Fitting a Minibinder to a Helix-Turn-Helix Domain

A protein surface that mixes small hydrophobic side chains with arginines poses a double problem: a partner must exclude water from the nonpolar atoms while accommodating the charges beside them. The site examined here, on a helix-turn-helix DNA binding domain protein from Wilnyevirus billnye, was of this kind, and its partner was a 79-residue minibinder. All structures and outcomes were computed, and none was confirmed by experiment.

Target sequence: MMITGRDNIEMARVLAVRAALRLEIRTGMKRSGRGASTLALANEISGSSARNKVKGYEALNAYIVSILGTEFDRPL

Starting binder sequence: GKKVTVYALVDKKDEDGNTVVTARKVEEEDIKDDEIIEITVTVEGYTLTLTVPADEPAVAIVKDEDIPVEVVALVEDDS

Predicted starting complex, target first:
């Protein structure tokens, strides 16, 4: 089920950024294209300034848990 | 145009109880700049449908206590 509504669209985006960052960390892949890196998006969302993907992921995951609850905790 | 690539991230426990995360590409499609696409995949016995906006990533999550699954669609802009 995809999340619907305006607030739900933002939460779907937040979860998608976490999943993308996890993918990059686990696979070593780098996304090509224009715009902000996945790390930059994660920092913007969580209000952090992490300089590596692992730290950025930890901050974003903590942010997601703070708003959705511990059942959404997704360790690396 | 743009390219949508869909990955499945599956968390499983190995024989020693360690979490093993498998990441694999399950779909790839070329789309137009303003196209919204619906993608259906089957991962670990779950049928998941994602609606992928033309300019945003999308995710579908299964909260399975034994086999957590995240399916993420990434949109790459090649313009």
């Amino acid at each position: 089920m995809m999340i619907t509504g305006r607030d739900n669209i933002e939460m779907a985006r937040v979860l998608a950024v976490r999943a993308a960052l996890r993918l990059e960390i686990r696979t070593g892949m780098k996304r090509s294209g224009r715009g902000a890196s996945t790390l930059a998006l994660a920092n913007e969302i969580s209000g952090s300034s992490a300089r590596n993907k692992v730290k950025g992921y930890e901050a974003l995951n903590a942010y997601i848990v703070s708003i959705l609850g511990t059942e959404f905790d997704r360790p690396l | 145009g743009k390219k949508v690539t869909v990955y499945a991230l599956v968390d499983k426990k190995d024989e020693d109880g360690n979490t093993v995360v498998t990441a694999r590409k399950v779909e790839e499609e070329d789309i137009k700049d303003d196209e919204i696409i619906e993608i259906t995949v089957t991962v670990e016995g779950y049928t998941l449908t994602l609606t992928v906006p033309a300019d945003e990533p999308a995710v579908a999550i299964v909260k399975d206590e034994d086999i957590p699954v995240e399916v993420v669609a990434l949109v790459e802009d090649d313009s």

In the starting model, the binder laid its strands across a target helix and the neighbouring loops. Binder residues Tyr7, Leu9, Pro57, Val59, Val72 and Leu74 covered a patch that included target Leu15, Ala16, Ala19, Ala20 and Leu23, while binder Asp11 and Glu70 paired with target arginines. Each candidate was made by mutating the best binder so far, called the parent sequence, and was compared with it.

The first candidate carried A60M, at a strand 5 alanine that had no stable contact with the target. After this mutation, predicted affinity was on a par with that of the parent sequence. The longer methionine found no lasting partner either, and alanine was retained.

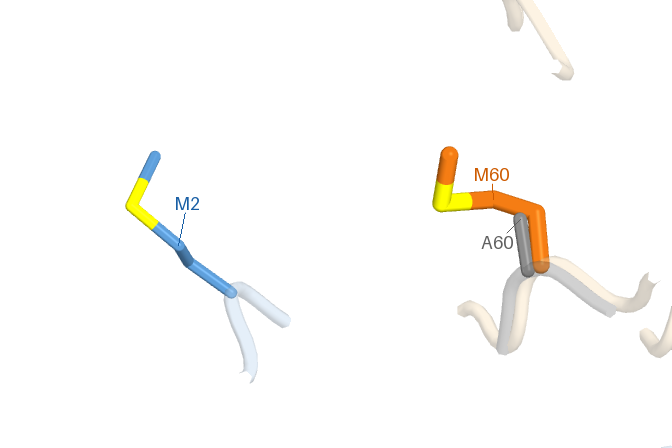
A60M is shown near target Met2, with the old side chain in gray, the new one in orange and the target in blue. The close-ups each come from a single predicted structure, whose polar contacts are dashed; some don't hold up in repeat predictions, and the text doesn't count them.

P57A/V75T changed a loop proline that rested on target Ala16 and a strand 6 valine that grazed target Arg31. The prediction was a large setback. The binder could no longer be placed reliably on the target. Losing the rigid proline ring may have loosened the loop, but the effects of the two mutations could not be separated.

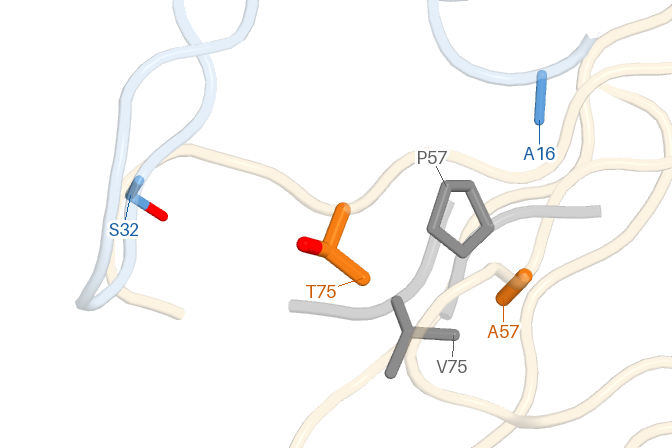
P57A/V75T is laid onto the earlier design's pose, beside target Ala16 and Ser32.

D11E lengthened the strand 1 aspartate that formed a salt bridge with target Arg22. The resulting complex was predicted to hold less tightly than that of the parent sequence, and its geometry was uncertain. Since glutamate preserves the charge and adds only a methylene group, the placement of the carboxylate probably mattered.

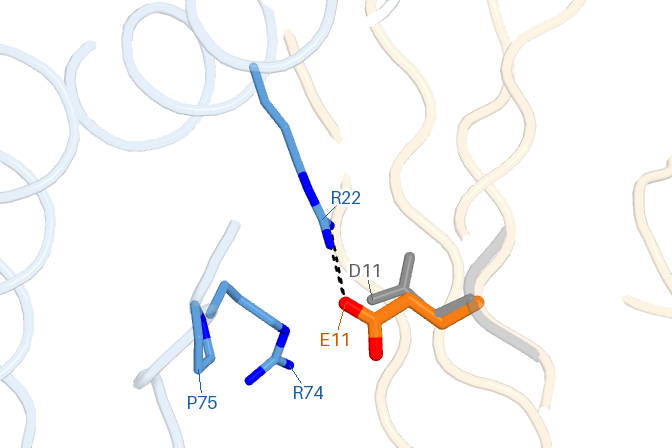
D11E is shown with target Arg22, Arg74 and Pro75.

Next, D11Y replaced the same partner of target Arg22 with an aromatic residue. Predicted binding was greatly diminished, and no dependable arrangement of the complex emerged. A bulky, neutral tyrosine presumably could not stand in for a compact carboxylate, and the binder kept Asp11.

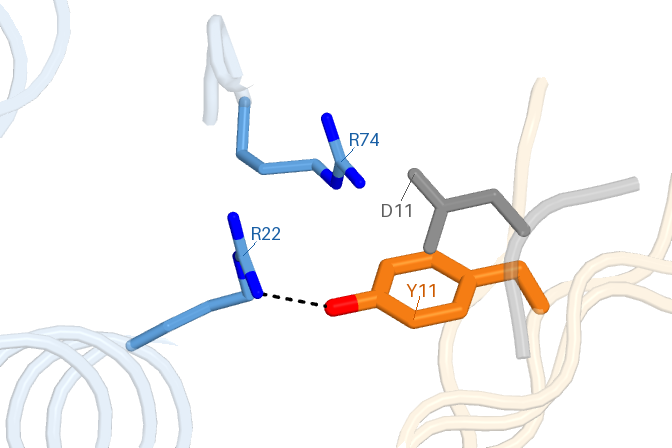
D11Y is shown with target Arg22 and Arg74.

P68I altered a strand 6 proline that only brushed target Arg74. When it was introduced, the modelled complex became tighter. Binder Ile68 packed against that arginine, which also gained a salt bridge to binder Asp11, and binder Glu70 settled onto target Ala19. Some packing on target Leu15, Arg22 and Phe72 was lost. Isoleucine may have supported the arginine's aliphatic stem and so positioned its charged tip. This candidate became the parent sequence.

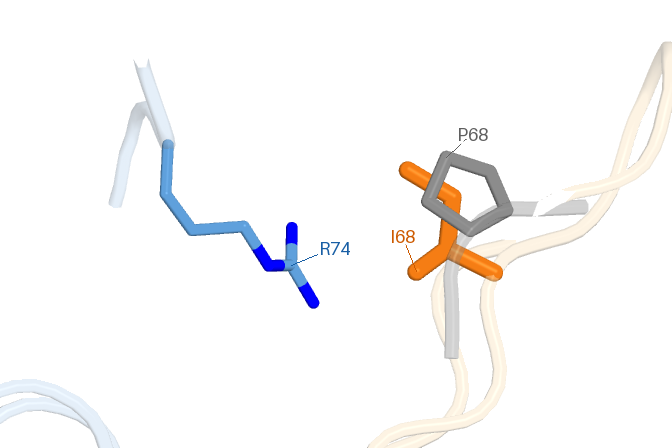
P68I is shown with target Arg74.

Y7V/E56Y replaced the strand 1 tyrosine lying on target Leu23 and Met29, together with a loop glutamate in glancing contact with target Arg13. The variant was expected to bind worse. Binder Val7 kept the tyrosine's partners, Tyr56 leaned on target Arg13, and binder Pro57 reached target Ala20. The contacts did not explain the loss, although valine may have buried less surface than the ring had.

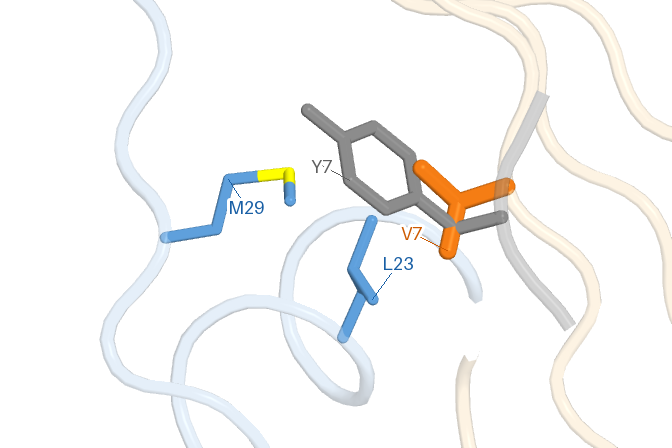
Y7V is shown with target Leu23 and Met29.

E27G/S79D changed a strand 2 glutamate and the C-terminal serine, neither of which touched the target consistently. After these mutations, the binder showed a predicted gain in affinity. The new residues also lacked lasting contacts, so the interface offered no explanation, and neither mutation could be credited alone. Both entered the parent sequence.

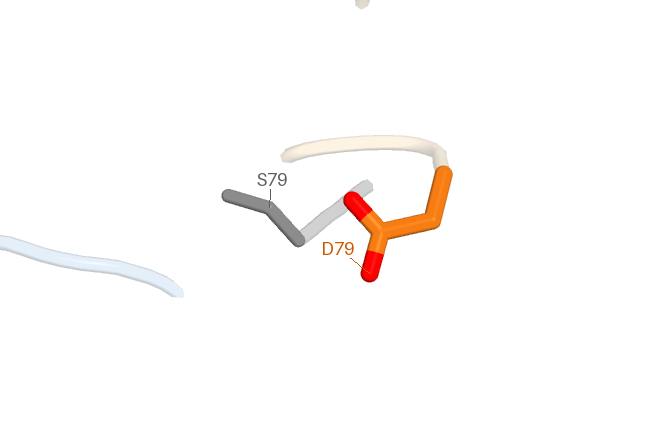
S79D is shown with the old binder laid onto the new pose and no target residue close enough to draw.

L9K put a lysine in place of the strand 1 leucine that now lay against target Arg22, Leu23 and Arg26. The computed result was a severe setback, with no trustworthy binding geometry. Lysine probably spoiled the nonpolar packing while bringing a positive charge close to the arginines.

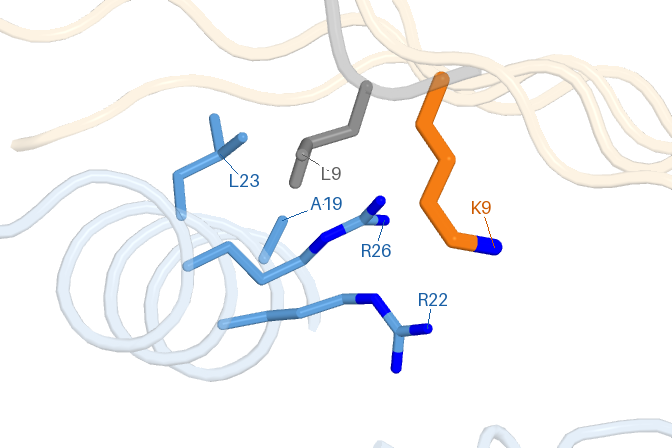
L9K is shown with target Ala19, Arg22, Leu23 and Arg26.

E56K/V59I altered the loop glutamate, by now resting on target Arg13, and the strand 5 valine covering target Leu15, Ala16 and Ala19. This variant was predicted to bind less tightly than the parent sequence. Binder Lys56 held no steady contact, and Ile59 exchanged target Ala19 for Ala12. The bridge from binder Asp11 to target Arg74 also disappeared. The larger isoleucine may have displaced the sheet, but the charge reversal could equally have contributed.

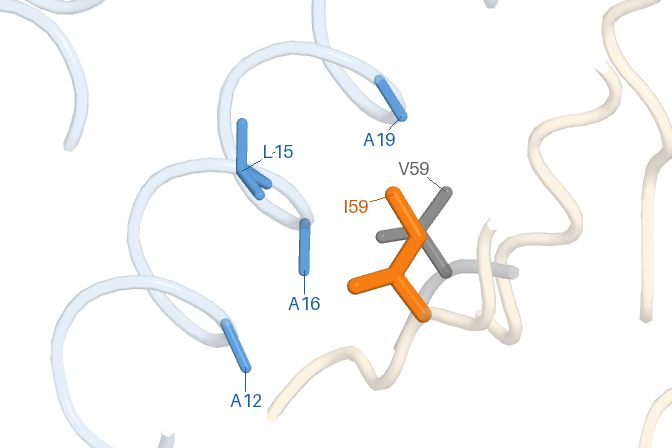
V59I is shown with target Ala12, Leu15, Ala16 and Ala19.

In V59K/D77I, the same valine over target Leu15, Ala16 and Ala19 was mutated along with a strand 6 aspartate that skimmed target Gly33 and Arg34. Predicted binding was sharply diminished, and the binder's position became uncertain. Burying lysine against a nonpolar patch was a plausible cause, though it was not tested alone.

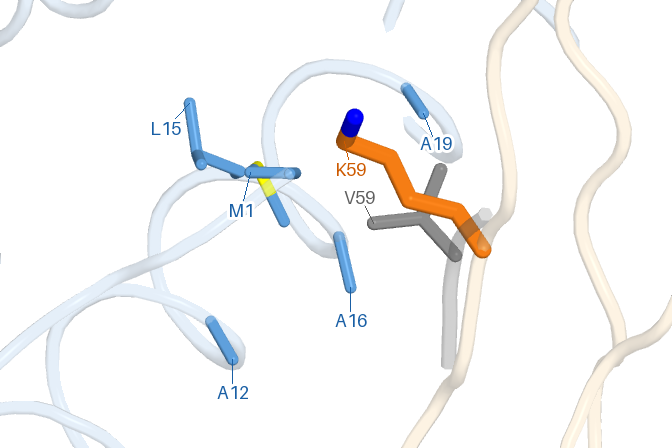
V59K is shown with target Met1, Ala12, Leu15, Ala16 and Ala19.

D11E was then made in the current parent sequence, where the aspartate bridged target Arg22 and Arg74. With this mutation, the modelled complex was far weaker. Binder Glu11 paired only with target Arg22, and binder Val59 and Glu70 came away from target Ala19. The longer side chain apparently fitted the space between the arginines poorly.

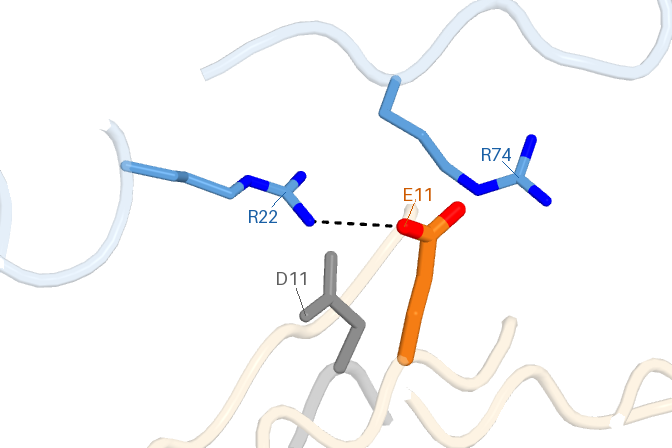
D11E is shown with target Arg22 and Arg74.

D77N converted the aspartate at the fringe of target Gly33 and Arg34 into its neutral amide. The variant was expected to bind about equally well. Asparagine made no persistent contact, which suggested that this peripheral charge contributed little. The parent sequence stayed as it was.

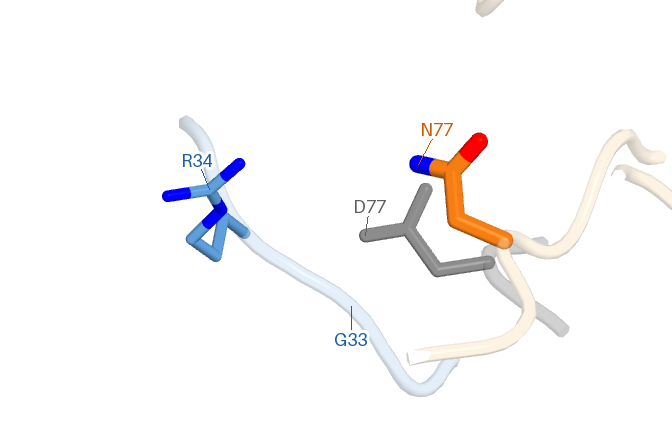
D77N is shown with target Gly33 and Arg34.

E56G removed the loop side chain that lay against target Arg13. After this mutation, predicted affinity rose above that of the parent sequence. Glycine itself had no stable partner, but binder Glu70 gained a salt bridge to target Arg22, and binder Val72 and Leu74 gained packing on target Leu23 and Arg31, respectively. Glycine allows backbone angles that are unfavorable for glutamate, tyrosine or lysine, so the loop may have relaxed and let strand 6 seat more closely. E56G was carried forward.

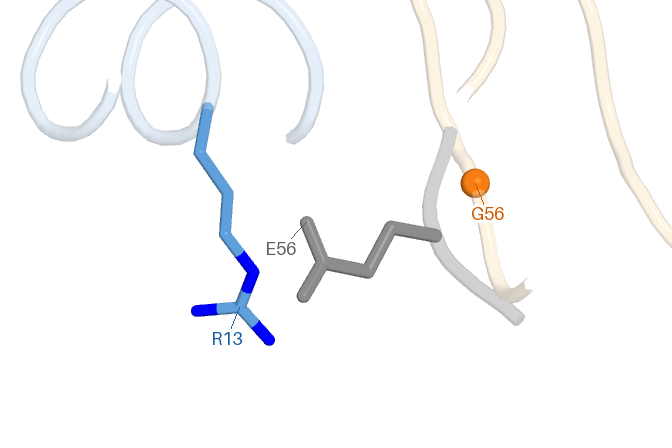
E56G is shown with target Arg13.

L9Y placed an aromatic ring where leucine met target Arg22, Leu23 and Arg26. In the prediction, this was a major setback. Tyrosine touched the same residues, but binder Glu70 lost its bridge to target Arg22, and target Arg31 lost both its packing with binder Leu74 and its hydrogen bond to the backbone of binder Val75. The ring may have wedged the surfaces apart.

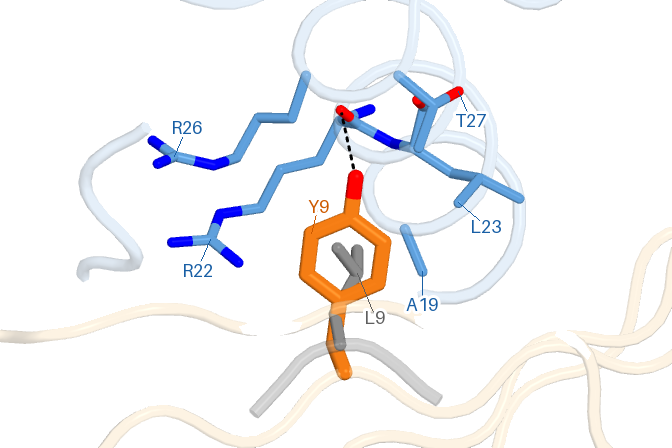
L9Y is shown with target Ala19, Arg22, Leu23, Arg26 and Thr27.

E70K reversed the charge of the strand 6 glutamate that lay over target Ala19 and paired with target Arg22 and Arg74. The complex was predicted to hold far less tightly, and no reliable orientation was found. An attraction to the arginines had most likely become a repulsion.

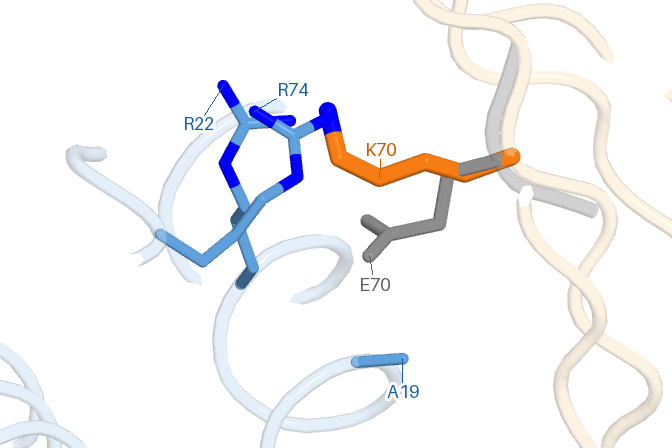
E70K is laid onto the earlier design's pose, beside target Ala19, Arg22 and Arg74.

V72A shortened the strand 6 valine seated on target Ala19, Ala20 and Leu23. Computed binding was greatly diminished. Binder Ala72 scarcely reached target Ala19, and the links from binder Glu70 to target Arg22 and from binder Val75 to target Arg31 were lost. Because the target's alanines project so little, the binder probably had to supply the bulk that filled this space.

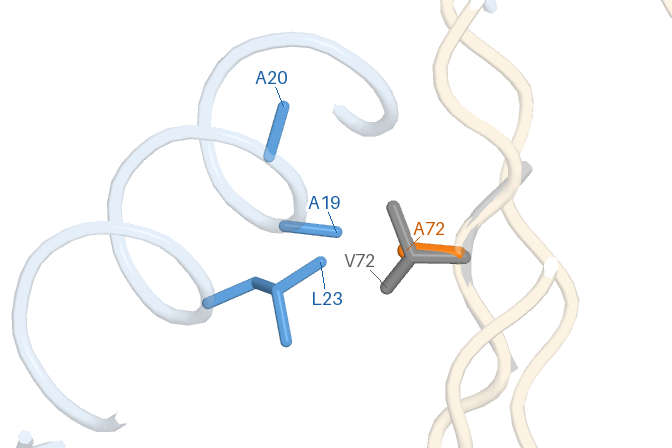
V72A is shown with target Ala19, Ala20 and Leu23.

D11I substituted a branched hydrocarbon for the aspartate paired with target Arg22 and Arg74. When it was introduced, the predicted complex was much weaker and its structure poorly defined. Isoleucine suits a strand but cannot form a salt bridge. Taken with the glutamate and tyrosine results, this suggested that the position needed both negative charge and a short side chain.

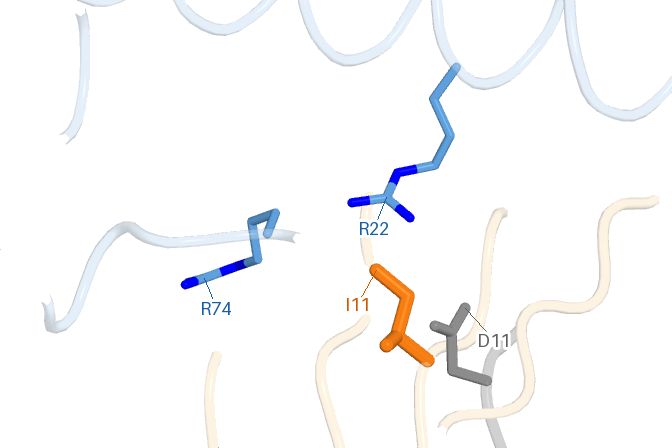
D11I is shown with target Arg22 and Arg74.

P57F replaced the loop proline that now covered target Ala16, Val17 and Ala20. The variant was expected to bind worse. Phenylalanine kept those partners and extended to target Arg31 and Leu41, while binder Glu76 gained a hydrogen bond to target Ser32. However, binder Glu70, Leu74 and Val75 lost their respective interactions with target Arg22, Leu23 and Arg31. The large ring seemed to gain its contacts at the expense of strand 6.

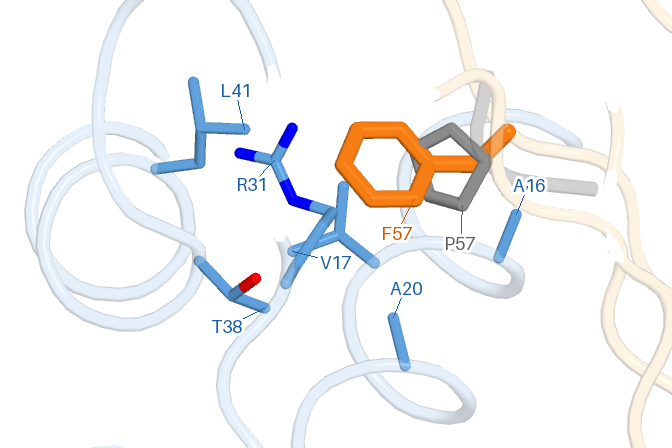
P57F is shown with target Ala16, Val17, Ala20, Arg31, Thr38 and Leu41.

P57Y/K63D changed the same proline over target Ala16, Val17 and Ala20, and a strand 5 lysine hydrogen bonded to the backbone of target Glu71. After these mutations, the binder showed a large loss in predicted affinity. Binder Tyr57 packed much as phenylalanine had and added hydrogen bonds to target Arg31 and Thr38, but binder Asp63 had no lasting partner and binder Leu74 left target Leu23. Crowding by the ring, an acid placed near target Glu71, or both may have been responsible.

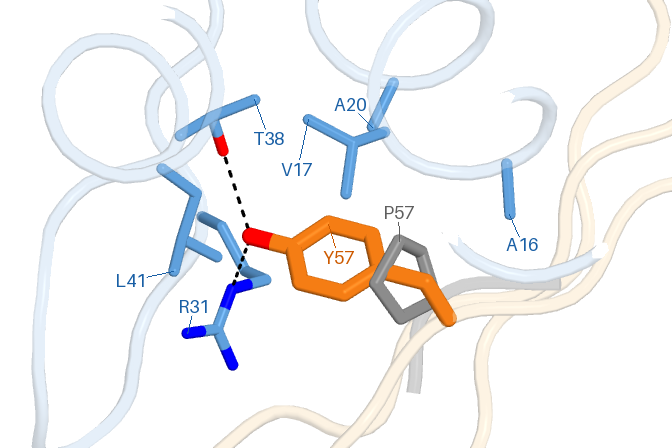
P57Y is shown with target Ala16, Val17, Ala20, Arg31, Thr38 and Leu41.

The best design overall was therefore E27G/E56G/P68I/S79D. It was predicted to bind far better than the starting binder, and its interface was modelled with confidence.

Final binder sequence: GKKVTVYALVDKKDEDGNTVVTARKVGEEDIKDDEIIEITVTVEGYTLTLTVPADGPAVAIVKDEDIIVEVVALVEDDD

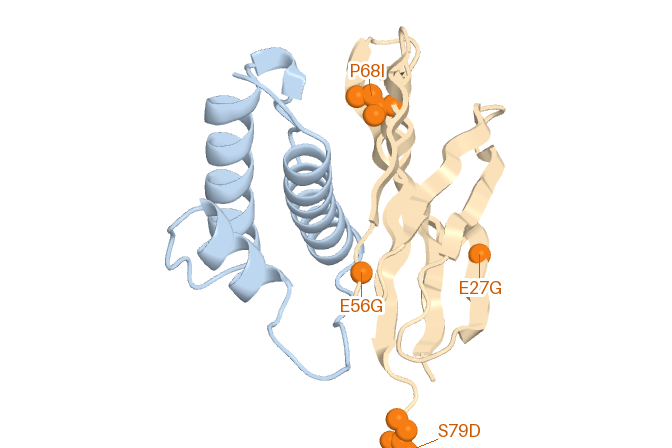
The whole final complex is shown with the target in pale blue, the binder in pale orange and the side chains that differ from the start as orange spheres.

Against this target, the predictions favored a hydrophobic center of closely matched size. Binder Pro57, Val59, Val72 and Leu74 covered the alanine-rich face of the target helix, with binder Tyr7 and Leu9 around target Leu23. Leucine was preferred to a charged or aromatic residue at binder position 9, valine to alanine at 72, and proline to phenylalanine at 57. Support for the binder's Tyr7, Val59 and Lys63 was less direct, since they were changed only alongside other residues.

Beside that center, the predictions favored acids facing target Arg22 and Arg74: a short aspartate at binder position 11 and a glutamate at 70, with an isoleucine at 68 lying against target Arg74. They also favored glycine at binder loop position 56 and, for reasons the contacts did not reveal, the E27G/S79D pair. The changes they disfavored were positive charge near these arginines, a longer or uncharged residue at position 11, a smaller one at 72, and aromatic rings at 9 or 57, even where a ring touched more of the target.